The starting design is a nanobody that lays its CDR3 across the strands of a YbhB/YbcL family Raf kinase inhibitor-like protein from Massilia horti, while its framework holds a neighbouring target loop. All structures and binding effects described here come from computation, not from experiment.

Target sequence: MKLAVHSASFTTESILNPRYTGYGDNLSPALSWSPVPGARSYAIIVEDPDARAASPRVHWLMWNIPAQVTSLPEGVPRQARLRNPPGALQGKNSRGSIGYAGPQPPVGSPPHHYHFQVFALNALLILPGGSDREQLLDAMKGHVLAKGYLIGQFAQR

Starting nanobody: QVQLVESGGGLVQAGGSLRLSCTASGRTFSTLDMAWFRQAPGKERDRVSAIYPSGGETWYHDSVKGRFTISRDNAKNTVYLQMNSLKPEDTAVYYCAAIVLDEDSIPFIKFYWGQGTQVTVSS

Predicted structure:
Amino acid sequence: MKLAVHSASFTTESILNPRYTGYGDNLSPALSWSPVPGARSYAIIVEDPDARAASPRVHWLMWNIPAQVTSLPEGVPRQARLRNPPGALQGKNSRGSIGYAGPQPPVGSPPHHYHFQVFALNALLILPGGSDREQLLDAMKGHVLAKGYLIGQFAQR
Amino acid sequence: QVQLVESGGGLVQAGGSLRLSCTASGRTFSTLDMAWFRQAPGKERDRVSAIYPSGGETWYHDSVKGRFTISRDNAKNTVYLQMNSLKPEDTAVYYCAAIVLDEDSIPFIKFYWGQGTQVTVSS
Repeated sequence: MKLAVHSASFTTESILNPRYTGYGDNLSPALSWSPVPGARSYAIIVEDPDARAASPRVHWLMWNIPAQVTSLPEGVPRQARLRNPPGALQGKNSRGSIGYAGPQPPVGSPPHHYHFQVFALNALLILPGGSDREQLLDAMKGHVLAKGYLIGQFAQR
Repeated sequence: QVQLVESGGGLVQAGGSLRLSCTASGRTFSTLDMAWFRQAPGKERDRVSAIYPSGGETWYHDSVKGRFTISRDNAKNTVYLQMNSLKPEDTAVYYCAAIVLDEDSIPFIKFYWGQGTQVTVSS
């Protein structure tokens, strides 16, 4: 089942403003998504499949976004536990820090594609803040009701 | 689901050439992001080159730039890696990969792998 994902910060396949990247202000972009009947929470996974590693590079992990919350503003604080949305948690990105790590592809490379993925879940996850990608995926297993994505591109010249 | 079959590996003298091939099945090939990875003994698997469906844009690791060329033939569902001016440090198992958006995958992105083909470059 699919859910629609949008951003006030960028449109699908567009080039991200540097403010949302590691070459600029490192701010998370705004996201919004369609509500899903029966959802108990939402999770976000932002990944770059174009990096050199044999698995996608993780730029953002977030979960336990309350079911009544279907949007996030720009600049979500880089903390394991958030006050707003209440109860929401963030995980460890591929740079080893908590929360959003903006695109920082090698200078002169072709644009990388950053997949902003949103998942509607039928449960709140029992998973501490600071958990990594594999721990989040394991906790999500069997709980996904719907999913969608939005792709932003970035290259540093 | 994507199945990938590599061929073309072998033993070659330094300065020589090899061409690797990888045939894909199970999805529309022309929409797949295709890549070659390699894994030398004691090292992690690392991306060597990639070719994207839109416009055929390519990427190369700095260590192979100018020596290796990736290409695709959509009519044959095949991606190639032409390896010229081979060096002993190019010795590795080479893997073909398809990187896809898979609606059944969680998360959406899934890497599919071939079995690998050995390339050995002797001095």

Numbering runs sequentially along each chain, without an antibody scheme. The binder's CDR3 reaches the target's Q117, K147 and Y149, and its framework residues F37, R45, R47 and W113 gather around the target loop from P49 to A54. CDR2 rests against the target's P110. Every edit is to the binder, and each variant is built on and compared with the current lead, initially this design.

The first variant combines L101->F and F108->P in CDR3. L101 touches the target's Y149, while F108 lies against Q117, K147, G148 and Y149 and hydrogen-bonds to Q117 through its backbone. The modelled interface deteriorates, and no reliable placement emerges. Proline has neither an aromatic ring nor a backbone NH, which makes it a suspect, though the edits are not separated.

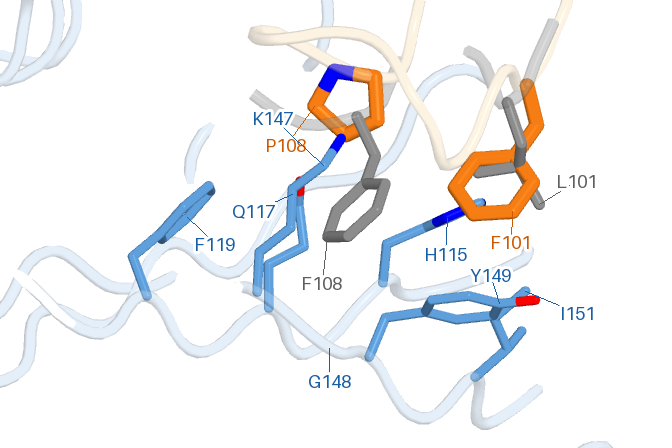
F108->P and L101->F near the target's Q117, K147 and Y149, with old side chains in gray, new ones in orange and target residues in blue. Here and below, any dashes link polar atoms that lie close in one sampled model; the text follows the consensus of the predictions, so the two can differ.

Next, L101->F comes with two CDR2 edits, Y52->R and E57->T. Y52 only grazes the target's D50, E57 touches P110, and L101 touches Y149. The modelled interaction gets much stronger, and this becomes the current lead. The binder's R52 forms a salt bridge with the target's D50 and a hydrogen bond to H113. F101 adds the target's H115 to its contacts, and T57 keeps P110. The new charge pair is an attractive explanation, but the three edits share the credit.

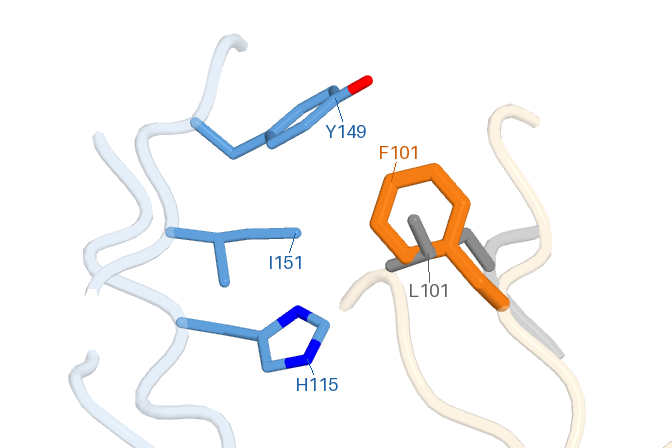
L101->F beside the target's H115, Y149 and I151.

P107->L changes a CDR3 proline that sits against the target's E47 and the helix residue L137. The modelled interface deteriorates sharply, with no dependable pose to inspect. Proline restricts the backbone, so it may be holding the loop in a shape that fits.

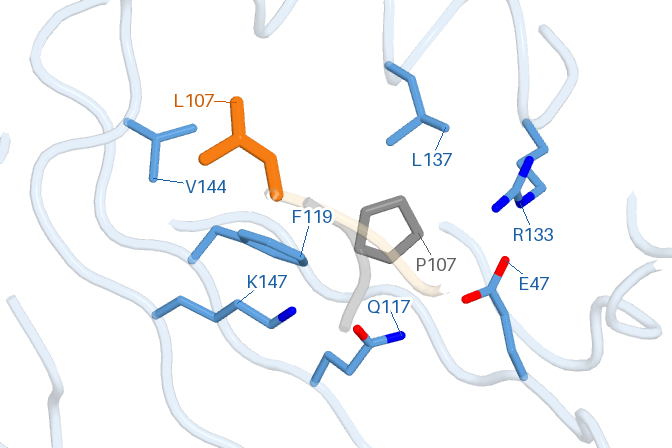
P107->L among the target's E47, R133 and L137.

Two positions along, I109->M replaces a side chain nestled among the target's P49, P56 and H115. The result is a much weaker modelled interaction and an uncertain placement. Methionine is also hydrophobic, so this spot probably needs isoleucine's compact, branched shape as well.

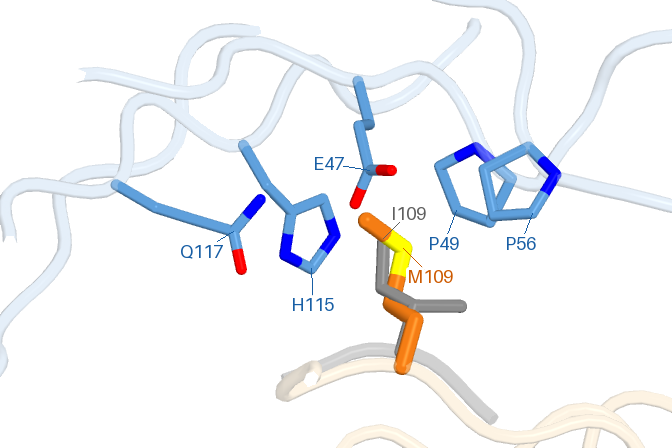
I109->M with the target's P49, P56 and H115.

F111->Y adds a hydroxyl to the CDR3 ring that covers the target's P49, A54, S55 and P56. The modelled interaction gets weaker. Tyrosine keeps the last three contacts, but now meets P49 through a hydrogen bond to its backbone. That bond may not repay the cost of burying a polar group.

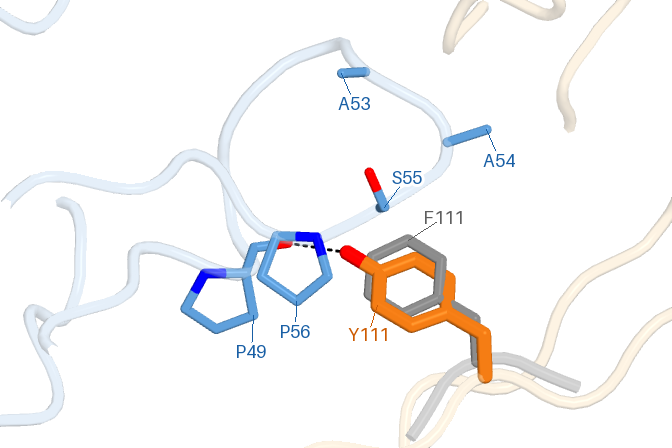
F111->Y against the target loop at P49 and A53 to P56.

The following variant pairs D33->N in CDR1 with P53->A in CDR2, neither of which has a persistent target contact in the current lead. The modelled interface improves, and both edits are carried forward. The new residues also stay clear of the target, although the binder's R52 now leans on the target's H113. The effect is presumably indirect: D33 lay near the target's like-charged D50 in the starting design, and losing the proline may let CDR2 settle.

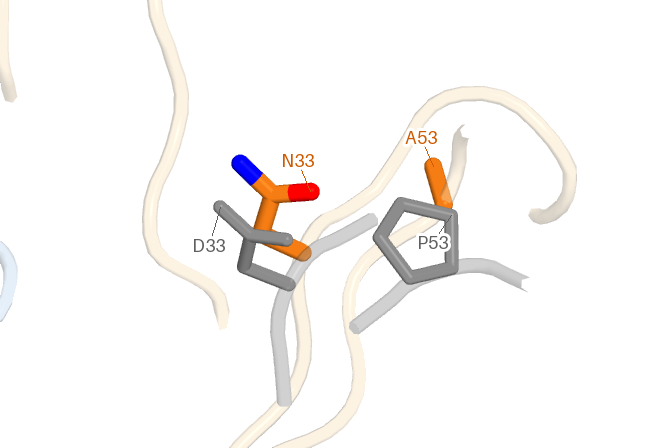
D33->N and P53->A, with no target residue close enough to be drawn.

Back in CDR3, D104->Q, I106->Q and F108->I go in together. D104 has a backbone hydrogen bond to the target's K147, I106 touches F119 and V144, and F108 spans Q117, F119 and K147 to Y149. The modelled interaction becomes far weaker. Q104 bonds to the backbone of the target's M1, but Q106 has no lasting contact, I108 only skims the surface, and the binder's E103 loses its salt bridge to the target's K2. Polar contacts gained elsewhere apparently cannot replace the lost hydrophobic cover.

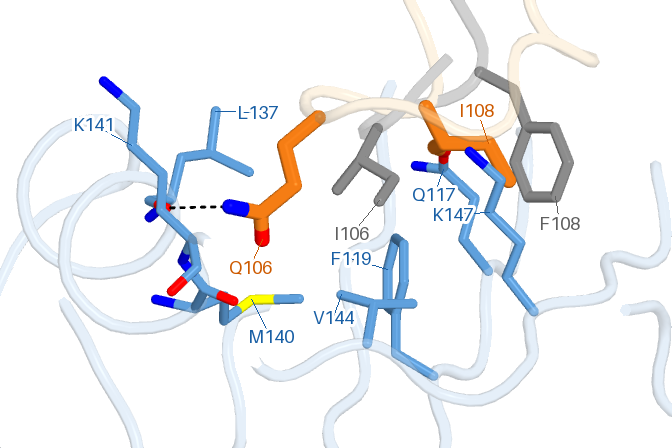
F108->I and I106->Q near the target's Q117, F119, V144 and K147.

Another CDR3 variant carries D104->W, P107->L and F111->W, at residues that meet the target's K147, L137 and the P49 to P56 loop, respectively. A large deterioration of the modelled interface follows, leaving no trustworthy pose. P107->L has already done this alone, so little can be said about either tryptophan.

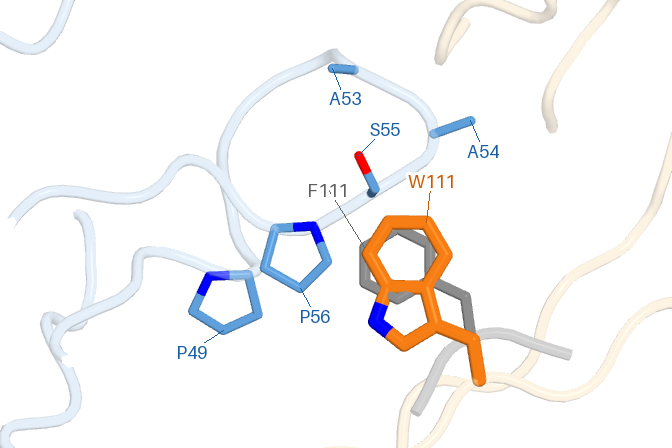
F111->W beside the target's P49, A54, S55 and P56.

R52->P and F108->K replace the arginine paired with the target's D50 and the ring lying across the target's strands. The modelled interaction weakens greatly. P52 makes no sustained contact. K108 hydrogen-bonds to the target's H115 and still touches Q117 and Y149, but gives up F119, K147 and G148. Either loss could account for the result.

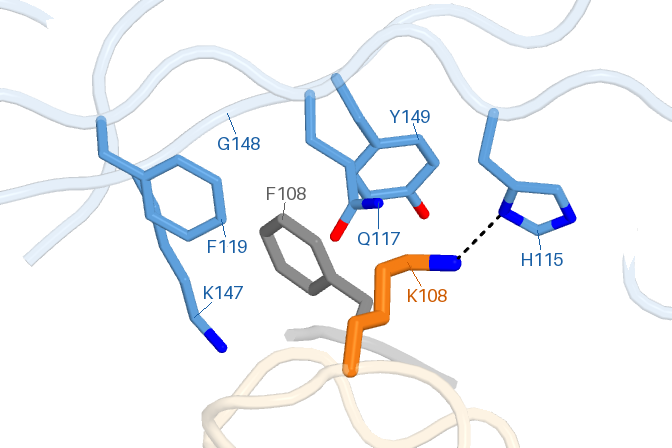
F108->K near the target's H115, Q117 and Y149.

F101->I edits the CDR3 residue resting on the target's H115 and Y149. The modelled interaction gets stronger, and the current lead takes on the isoleucine. It touches the same two residues, so the contacts do not explain the gain. A smaller branched side chain may simply fit more easily.

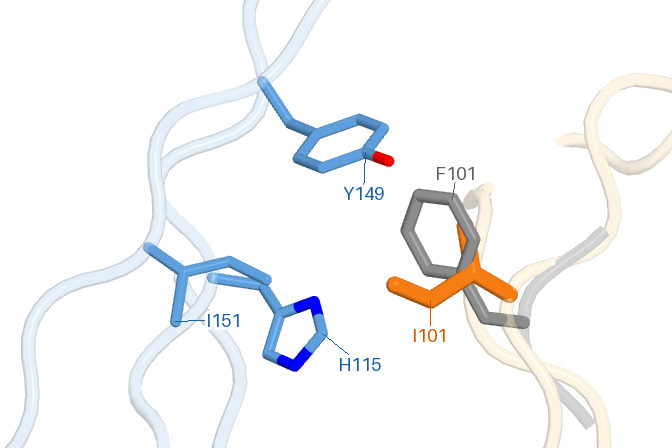
F101->I beside the target's H115, Y149 and I151.

Then come I99->V and D104->F in CDR3, where I99 touches the target's P49 and D104 now only brushes K147. The modelled interface deteriorates markedly. Both new residues keep those contacts, and the binder's F37 slips off the target's A53, which seems too little to explain the drop. Removing an acid near the target's K2 and K147 may contribute.

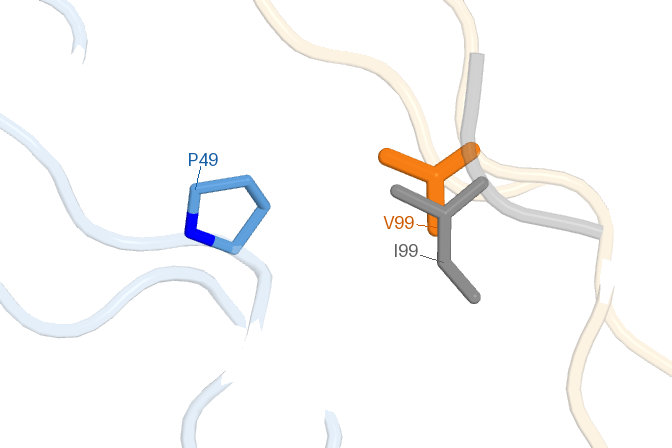
I99->V next to the target's P49.

R52->I is tried alongside P107->Y. The arginine engages the target's D50 and H113, and the proline touches L137. Here the modelled interaction is much weaker, and the nanobody cannot be placed with confidence. Isoleucine cannot form the salt bridge and tyrosine cannot constrain the loop as proline does, so both are plausible causes.

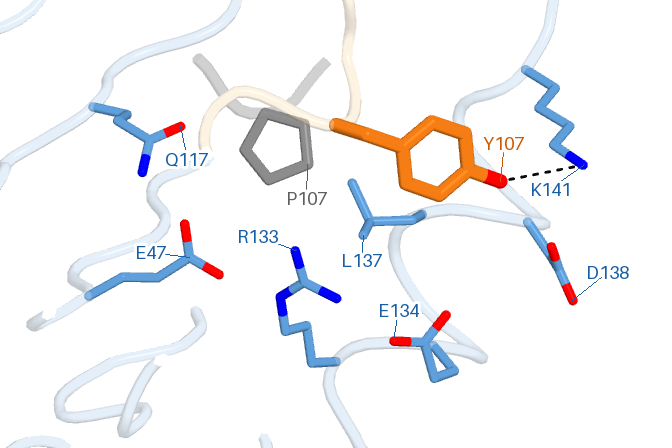
P107->Y near the target's R133, E134 and L137.

A further CDR3 variant has I101->W, I106->V and F108->N. I101 touches the target's H115 and Y149, I106 touches F119 and V144, and F108 covers the strands between them. The modelled interface deteriorates. W101 trades Y149 for the target's P49, H113 and I151, V106 keeps both partners, and N108 hydrogen-bonds to H115 and Q117. Those bonds probably fall short of the ring's broad contact, though the other edits may matter too.

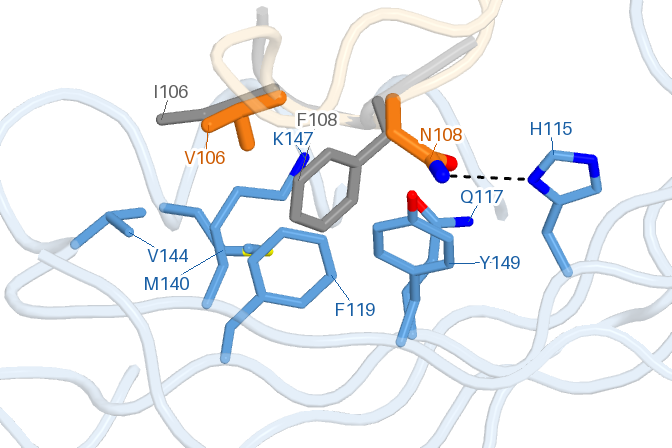
F108->N and I106->V with the target's H115, Q117, F119 and V144.

D104->W, I106->V and I109->Q alter the residue brushing the target's K147, the one on F119 and V144, and the one among P49, P56 and H115. The modelled interaction gets considerably weaker. W104 lies against the target's K2, K147 and Y149, V106 loses V144, and Q109 leaves H115 and hydrogen-bonds to E47. The binder's framework R47 also loses contacts with the target's D50 and R52, suggesting that the altered CDR3 disturbs the seating of the whole nanobody.

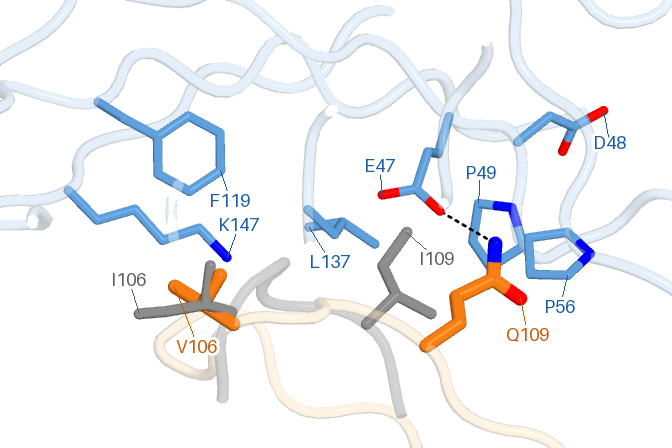
I109->Q and I106->V near the target's E47, P49, P56 and F119.

R52->S shortens the CDR2 side chain that bonds to the target's D50 and H113. On this edit alone, the modelled interface deteriorates severely. Serine holds no stable contact, and the binder's T57 and I101 come away from the target's P110 and Y149. The arginine therefore appears to anchor its surroundings as well as supplying a charge.

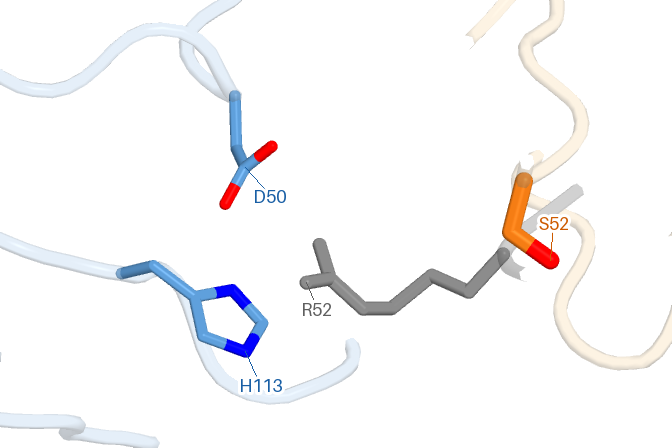
R52->S with the target's D50 and H113.

The best design overall carries D33->N, Y52->R, P53->A, E57->T and L101->I, the last by way of phenylalanine. Its modelled interaction is much stronger than the starting design's, and its interface is predicted with confidence.

Final nanobody: QVQLVESGGGLVQAGGSLRLSCTASGRTFSTLNMAWFRQAPGKERDRVSAIRASGGTTWYHDSVKGRFTISRDNAKNTVYLQMNSLKPEDTAVYYCAAIVIDEDSIPFIKFYWGQGTQVTVSS

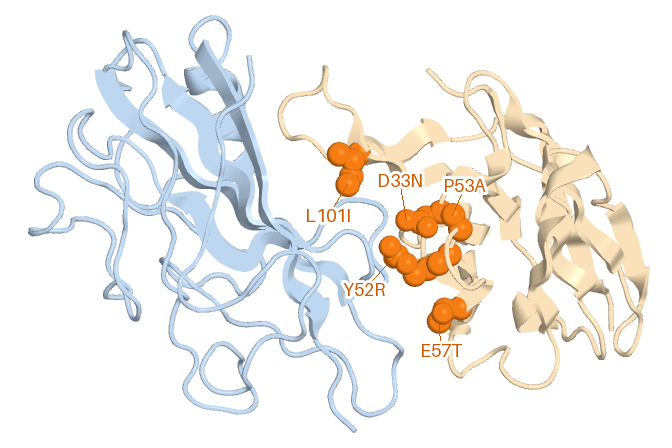
The final complex, with the target in pale blue, the binder in pale orange and side chains that differ from the start as orange spheres.

For this target, the predictions favor a shape-matched, hydrophobic CDR3 with an arginine at binder position 52 facing the target's D50 and H113. Within CDR3, they prefer isoleucine to phenylalanine at 101, and retain isoleucines at 106 and 109, proline at 107, and phenylalanines at 108 and 111. The evidence is most direct for 52, 101, 107, 109 and 111, which were edited singly. The neutral N33 and A53 are favored as a pair. The binder's E103 salt bridge to the target's K2 and the framework's hold on the target's P49 to A54 loop are also part of the final interface, although those binder residues were never edited.

The predictions argue against removing the arginine, replacing the proline at 107, or trading hydrophobic fit for polar side chains, even ones that make new hydrogen bonds. Every variant that changes D104 also fares poorly, though always in the company of other edits.